Student: How does a small helical binder hold a site where threonine hydroxyls and exposed strand backbone lie beside nonpolar side chains and positive charges? The target is an NAD(FAD)-dependent dehydrogenase from Eubacteriales, and the design is a 67-residue minibinder.

The target sequence is: MMQREITCIGCPMGCNLIVQIENGEVVNVSGNSCKIGIDHAKKECTNPTRIVTTTFPVLNGIYPRVAVKTAEAIPKYKIEECMKALKDVAVTAPISRGDILFRNIVQTGINIVATQSVAKK

The starting binder is: SREEALKIIRKVVRESKSKEEAVRELKKIFKNKEFQQALDVLEGLPDLDEDEIIDFLENVMYEVGIN

Structure prediction before any mutation:
Amino acid sequence: MMQREITCIGCPMGCNLIVQIENGEVVNVSGNSCKIGIDHAKKECTNPTRIVTTTFPVLNGIYPRVAVKTAEAIPKYKIEECMKALKDVAVTAPISRGDILFRNIVQTGINIVATQSVAKK
Amino acid sequence: SREEALKIIRKVVRESKSKEEAVRELKKIFKNKEFQQALDVLEGLPDLDEDEIIDFLENVMYEVGIN
């Protein structure tokens, strides 16, 4: 069982909420003065994240594409926006594993990094 | 269409016994050059579970635009 403490921003009261989470689900919320705090806690604490993986086209490389990933998991609801932002991205060899290829994807503060190296032709 | 391509991808991956089998079957179905290149990338990645493979391929399909 996981417990989180968050501040409700849904109303001027600013209640401090204690949220109990089991298996990625909110099972109890306390400290709220109204139902807005309960809804806020559920949204804040059940925001699943995912590592996003894909490829970028590679210019002047020994391979035409390189595997990439988000350096950290990003919110699942941002994945579509992430893929839209990356749609026209291309990178130029040489590429080293771990290189940052795109910074601050969809305002998450998280970078896209190469998961493989691609030498220059 | 893209929706039809996604259904095919999911079916092939779920019915295949390995990532390598899925790559082989998808190469027979999808002839788009960029998608073929991404399948080569996928084959070289460390073991991924079924859902990770599907997520990767869906992201690639969006990126390369399947006709």
């Amino acid at each position: 069982m996981m417990q989180r403490e968050i501040t409700c921003i849904g109303c001027p009261m600013g209640c401090n909420l204690i949220v109990q989470i089991e298996n990625g689900e909110v099972v109890n919320v306390s400290g709220n003065s109204c139902k807005i705090g309960i809804d806020h806690a559920k949204k804040e604490c059940t925001n699943p994240t995912r590592i996003v993986t894909t490829t970028f086209p590679v210019l002047n490389g020994i391979y035409p594409r390189v595997a990439v990933k988000t350096a950290e998991a990003i919110p699942k609801y941002k994945i579509e926006e992430c893929m839209k932002a990356l749609k026209d991205v291309a990178v130029t060899a040489p590429i080293s594993r771990g290189d940052i290829l795109f910074r601050n994807i969809v305002q998450t503060g998280i970078n896209i990094v190469a998961t493989q190296s691609v030498a220059k032709k | 269409s893209r929706e039809e391509a996604l259904k095919i991808i999911r079916k092939v991956v779920r019915e295949s016994k390995s990532k390598e089998e899925a790559v082989r079957e998808l190469k027979k179905i999808f002839k788009n050059k960029e998608f073929q290149q991404a399948l080569d990338v996928l084959e070289g990645l460390p073991d991924l579970d079924e859902d990770e493979i599907i997520d990767f391929l869906e992201n690639v399909m969006y990126e390369v635009g399947i006709n």

Tutor: It has to cover nonpolar surface while leaving polar groups with partners. All structures and outcomes here are computed predictions, not measurements.

At the start, the binder's third helix lays Gln37 against target Pro64 and Arg65, and Val41 against target Thr55, Arg65 and Ala67. Leu45, in the following loop, also meets that alanine. From the binder's fourth helix, Phe56, Asn59 and Glu63 engage the target strand running from Thr53 to Thr55. Binder Tyr62 rests on target Met83 and Lys84, with a backbone hydrogen bond to Lys87.

Student: What does N59V do as the first step?

Tutor: It is predicted to destabilize the complex greatly. Binder Asn59 hydrogen-bonds to the backbone of target Thr53 and leans on Met83. With valine, the binder has no reliable placement. Valine's side chain cannot make that bond, and its branching suits helices poorly, so either could contribute. The starting design remains the current lead.

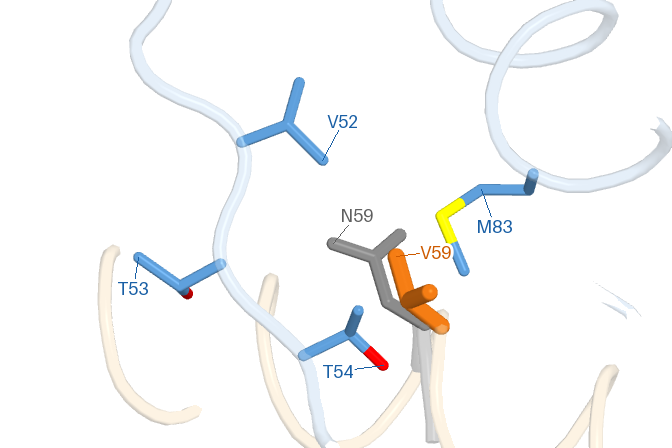
N59V overlaid on the earlier pose, with the old side chain gray, the new one orange, and target Val52, Thr53, Thr54 and Met83 blue. In every panel, a dashed line is a polar contact in that particular model; only those that persist from model to model count as bonds in the text.

Student: And a larger residue there, N59F?

Tutor: This is predicted to be very harmful too, leaving the binding arrangement uncertain. A ring could in principle cover target Met83, but it offers no hydrogen bond to the Thr53 backbone and may be too bulky.

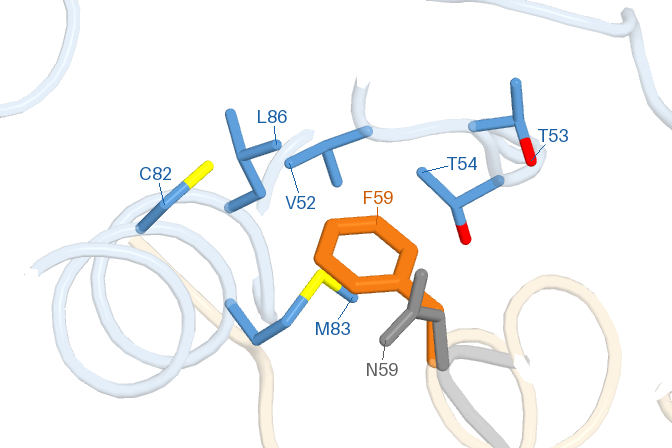
N59F overlaid on the earlier pose, near target Thr53, Cys82, Met83 and Leu86.

Student: What about Q37R/N59S?

Tutor: The pair is predicted to destabilize the complex severely, and no dependable structure emerges. Serine may be too short to reach the backbone as asparagine does, while the new arginine brings positive charge toward target Arg65. The two effects cannot be separated.

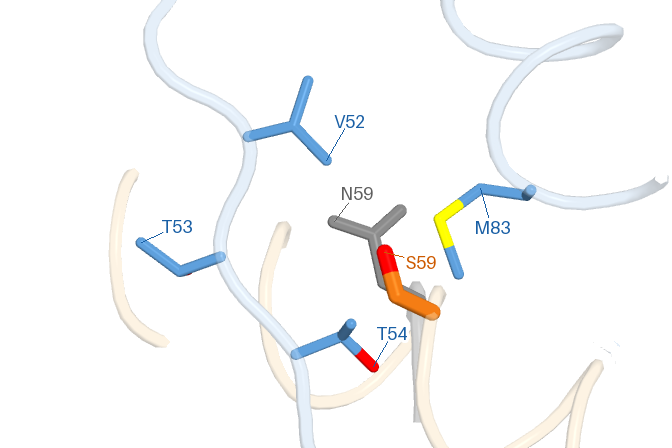
N59S overlaid on the earlier pose, beside target Thr53, Thr54 and Met83.

Student: How does Q37R/N59Y compare with the current lead?

Tutor: It is predicted to be very harmful, again without a trustworthy placement. Tyrosine can hydrogen-bond, but its hydroxyl lies much farther out than the amide that meets target Thr53. The arginine may share the blame. None of these changes is kept.

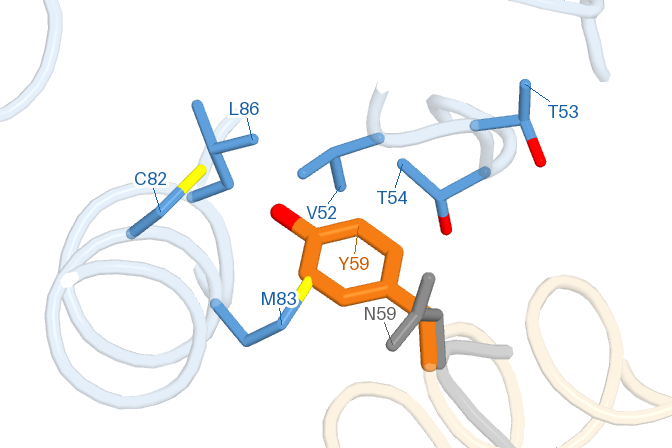
N59Y overlaid on the earlier pose, with target Thr53, Cys82, Met83 and Leu86.

Student: What happens with V64E?

Tutor: It is predicted to destabilize the complex greatly. Val64, on the binder's fourth helix, only grazes target Arg65. Glutamate might seem a natural partner for that arginine, yet the variant finds no convincing fit. So faint an original contact does not explain the loss, though another acid beside binder Glu63 may be unfavorable.

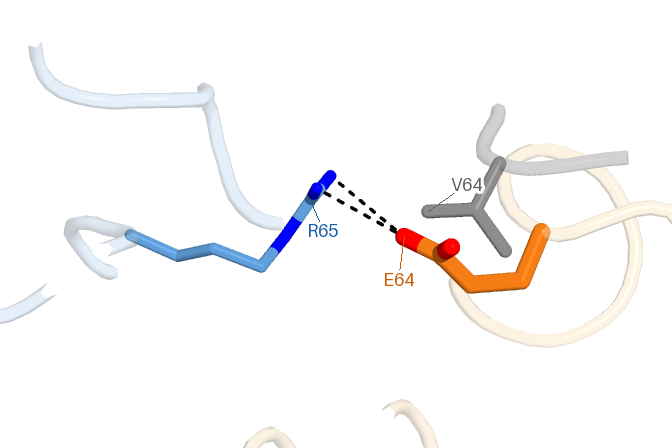
V64E beside target Arg65.

Student: And E63D, which keeps the charge?

Tutor: That change is predicted to be very harmful. Binder Glu63 hydrogen-bonds to target Thr54 and Thr55 and forms a salt bridge with Arg65, whereas the aspartate variant cannot be placed with confidence. Being one carbon shorter, aspartate may carry its charge into the interface without reaching those partners.

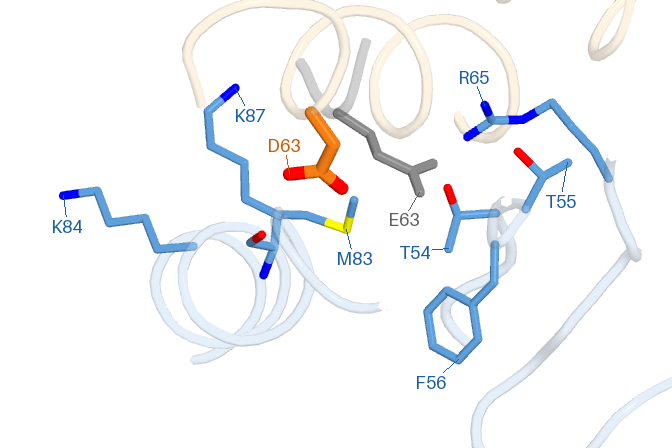
E63D overlaid on the earlier pose, among target Thr54, Thr55, Arg65 and Met83.

Student: What does E63M do?

Tutor: It is predicted to stabilize the complex, and it gives a new current lead. The glutamate's hydrogen bonds and salt bridge disappear, and Met63 instead nestles against the target's Phe56, Met83, Leu86 and Lys87. Binder Tyr62 also gains packing against that lysine.

A flexible, nonpolar side chain seems to suit this largely hydrophobic patch. Charged groups pay a price for leaving water, so even a glutamate with partners can be worth less than a well-fitted methionine.

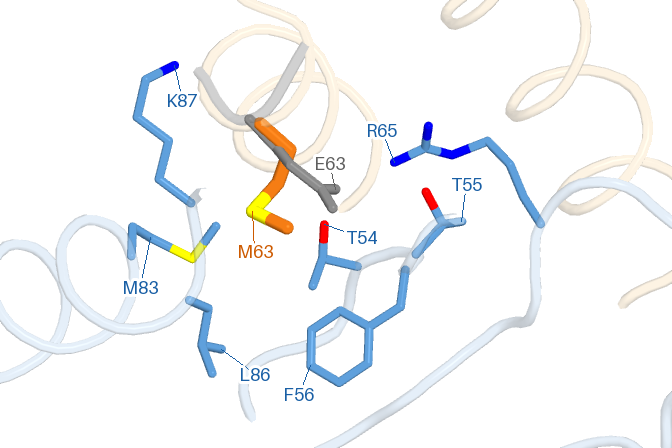
E63M among target Thr54, Thr55, Phe56, Arg65, Met83, Leu86 and Lys87.

Student: What about R10K on top of that?

Tutor: It is predicted to be helpful and is carried forward. Position 10 lies on the binder's first helix, where neither arginine nor lysine keeps in touch with the target. The contacts do not explain the gain.

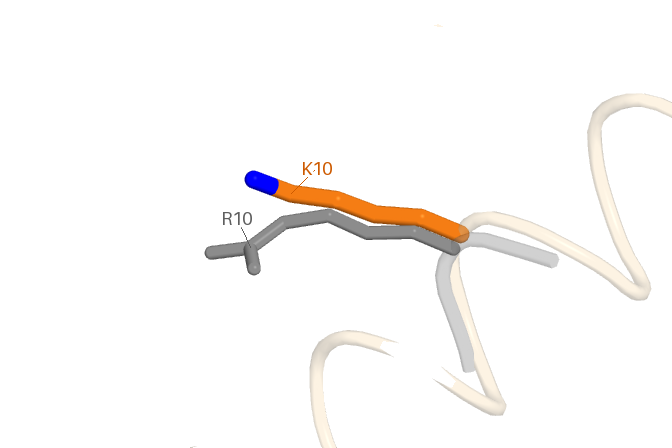
R10K, with no target residue near enough to show.

Student: How does F56N fare?

Tutor: This step is predicted to destabilize the complex severely. The binder's Phe56 covers target Thr53, Thr54 and Thr55, and with asparagine the docking becomes uncertain. Threonines carry methyl groups as well as hydroxyls, and a small polar amide probably covers them poorly. The current lead stands.

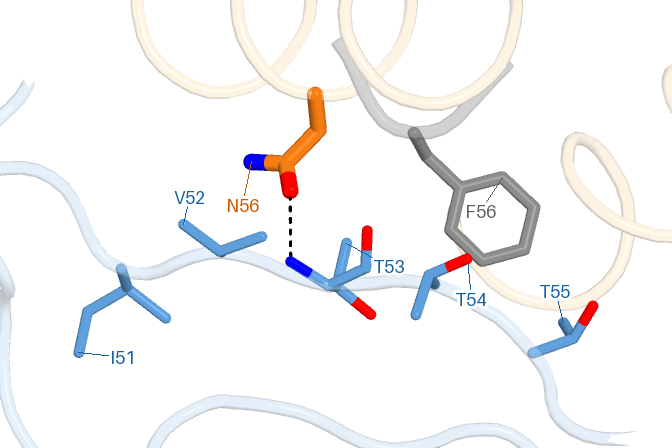
F56N beside the target stretch from Ile51 to Thr55.

Student: And F56L?

Tutor: Leucine is predicted to stabilize the complex, so it joins the current lead. It still lies against target Thr53 and Thr54, though it no longer reaches Thr55. Taken with the asparagine result, this suggests that the position needs nonpolar bulk but not an aromatic ring. Leucine may fit more easily, and it also favors helices.

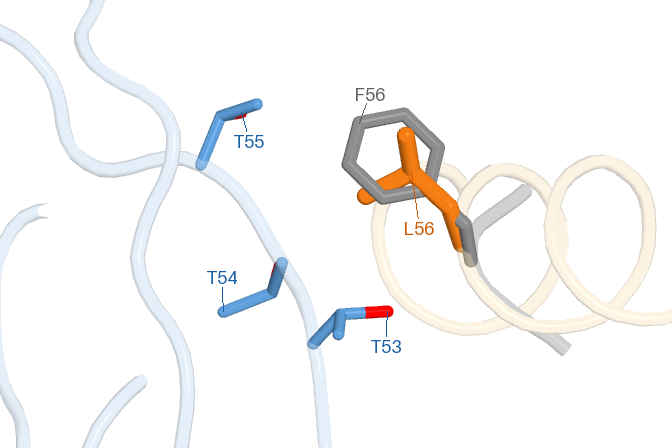
F56L against target Thr53, Thr54 and Thr55.

Student: What comes of V60Q?

Tutor: It is predicted to be very harmful and is dropped. Val60, on the binder's fourth helix, just brushes target Thr54 and Thr55. Glutamine hydrogen-bonds to both the backbone and the side chain of Thr55, but binder Leu56 loses its contact with Thr54. The new bonds may not repay the cost of burying an amide and disturbing nearby packing.

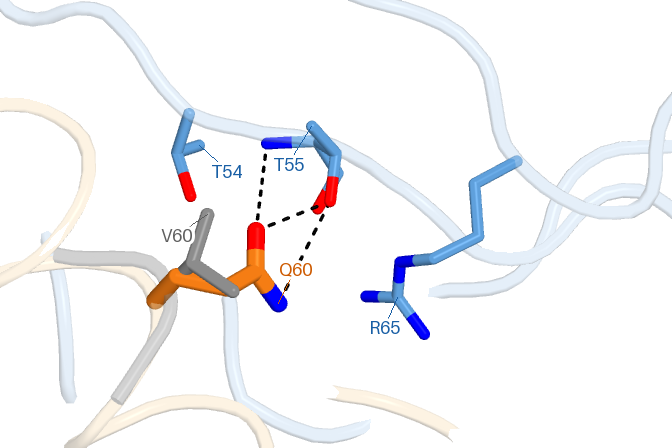
V60Q near target Thr54, Thr55 and Arg65.

Student: What does Q37W do on the third helix?

Tutor: Tryptophan is predicted to destabilize the complex greatly. Binder Gln37 lies along target Pro64 and Arg65, while the variant has no credible bound position. A large, rigid ring may not fit where the slender glutamine does, and Gln37 stays.

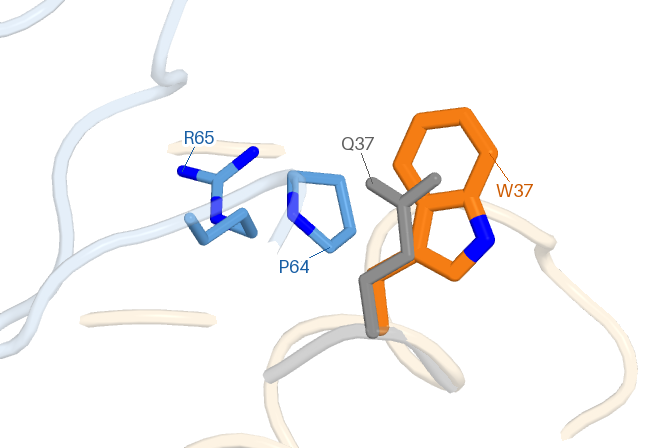
Q37W beside target Pro64 and Arg65.

Student: And the combination L56F/G65D?

Tutor: It is predicted to be harmful, so the current lead is unchanged. The restored phenylalanine reaches target Thr55 again, and binder Met63 picks up Thr54. However, binder Tyr62 loses its packing against target Lys84 and Lys87, along with its backbone hydrogen bond to Lys87. Gly65, in a binder loop, lightly touches that lysine, whereas aspartate makes no lasting contact.

The earlier step already favors leucine at position 56. Losing glycine's flexibility may also disturb the end of the helix, but that change is not tested alone.

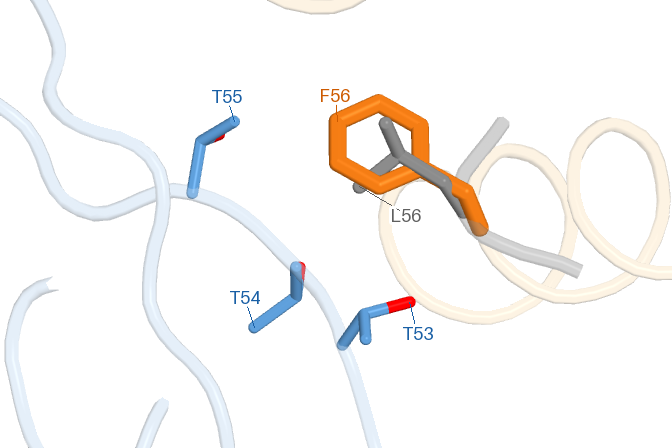
L56F against target Thr53, Thr54 and Thr55.

Student: What about M63L?

Tutor: It is predicted to destabilize the complex and is not kept. Leucine retains target Met83 and Leu86 and adds Thr54, but gives up the target's Phe56 and Lys87. Binder Val60 gains packing on target Thr55, while binder Leu56 and Tyr62 lose theirs on target Thr54 and Lys87, respectively. Being nonpolar is apparently not enough, and methionine's longer, unbranched chain probably follows this patch better.

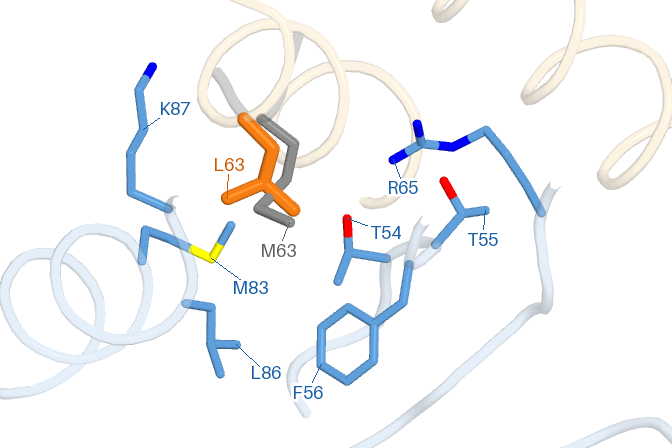
M63L among target Thr54, Phe56, Met83, Leu86 and Lys87.

Student: How does V41I turn out?

Tutor: It is predicted to be very harmful. Isoleucine keeps valine's contacts with target Thr55, Arg65 and Ala67 and even adds Gln116, so the contacts alone do not account for the drop. The extra carbon may crowd an already snug spot. The binder keeps Val41.

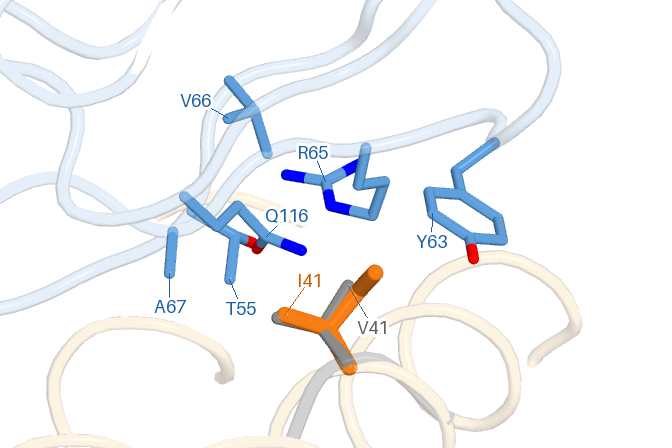
V41I near target Thr55, Arg65, Ala67 and Gln116.

Student: And M63Q?

Tutor: Glutamine is predicted to destabilize the complex greatly. It hydrogen-bonds to target Thr54 and to the backbone of Thr55 and Leu86, but of methionine's packing partners it retains only Met83. The two side chains are similar in length, which suggests that nonpolar coverage matters more here than added hydrogen bonds. Met63 remains in the current lead.

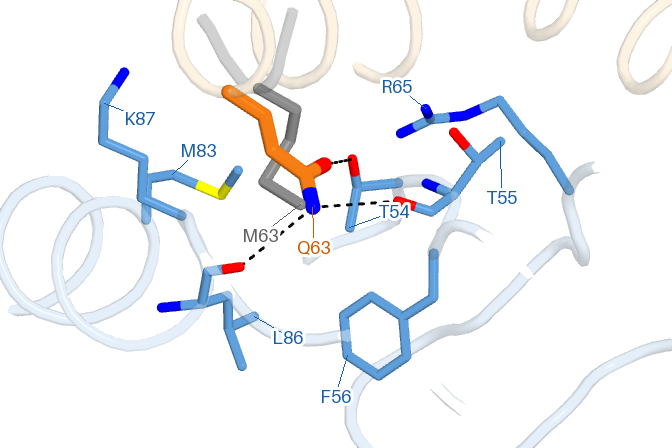
M63Q among target Thr54, Thr55, Phe56, Met83 and Leu86.

Student: What does I9V/E43L do?

Tutor: Together these changes are predicted to be helpful, and both are kept. Binder position 9 is on the first helix and position 43 on the third, and neither has a persistent target contact before or after. An effect on the binder's own fold is possible, but the contacts give no explanation, and neither change can take the credit alone.

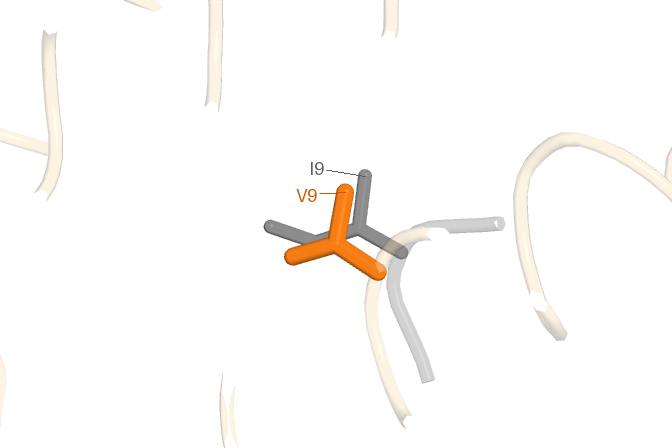
I9V, with no target residue close enough to appear.

Student: Which design comes out best overall?

Tutor: The one carrying I9V/R10K/E43L/F56L/E63M. Relative to the start, this set is predicted to stabilize the complex greatly, and the interface is modelled with confidence. It also shows a salt bridge between binder Asp55 and target Arg50, which cannot be assigned to any one change.

Its sequence is: SREEALKIVKKVVRESKSKEEAVRELKKIFKNKEFQQALDVLLGLPDLDEDEIIDLLENVMYMVGIN

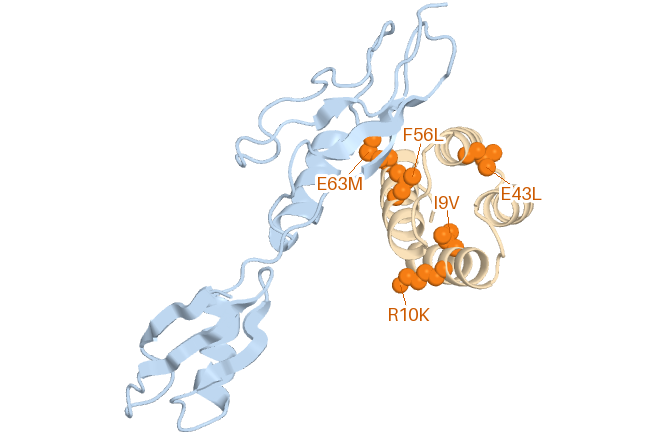
The whole final complex, with the target pale blue, the binder pale orange, and side chains that differ from the start as orange spheres.

Student: So what does this target want from a binder?

Tutor: The predictions favor closely fitted nonpolar side chains around a hydrogen bond to the target's backbone. On the binder's fourth helix, that means leucine at 56 over target Thr53 and Thr54, asparagine at 59 for the Thr53 backbone, and flexible methionine at 63 against target Phe56, Met83, Leu86 and Lys87. Binder Tyr62 lies along the target helix and Leu45 meets target Ala67, though neither is varied. On the third helix, the predictions favor slender Gln37 and compact Val41 beside target Arg65.

They disfavor extra bulk at binder positions 37 and 41, nonpolar replacements for Asn59, polar amides at 56, 60 or 63, and acids at 63 or 64. Extra hydrogen bonds to the threonine strand appear to be a poor trade when they cost nonpolar packing.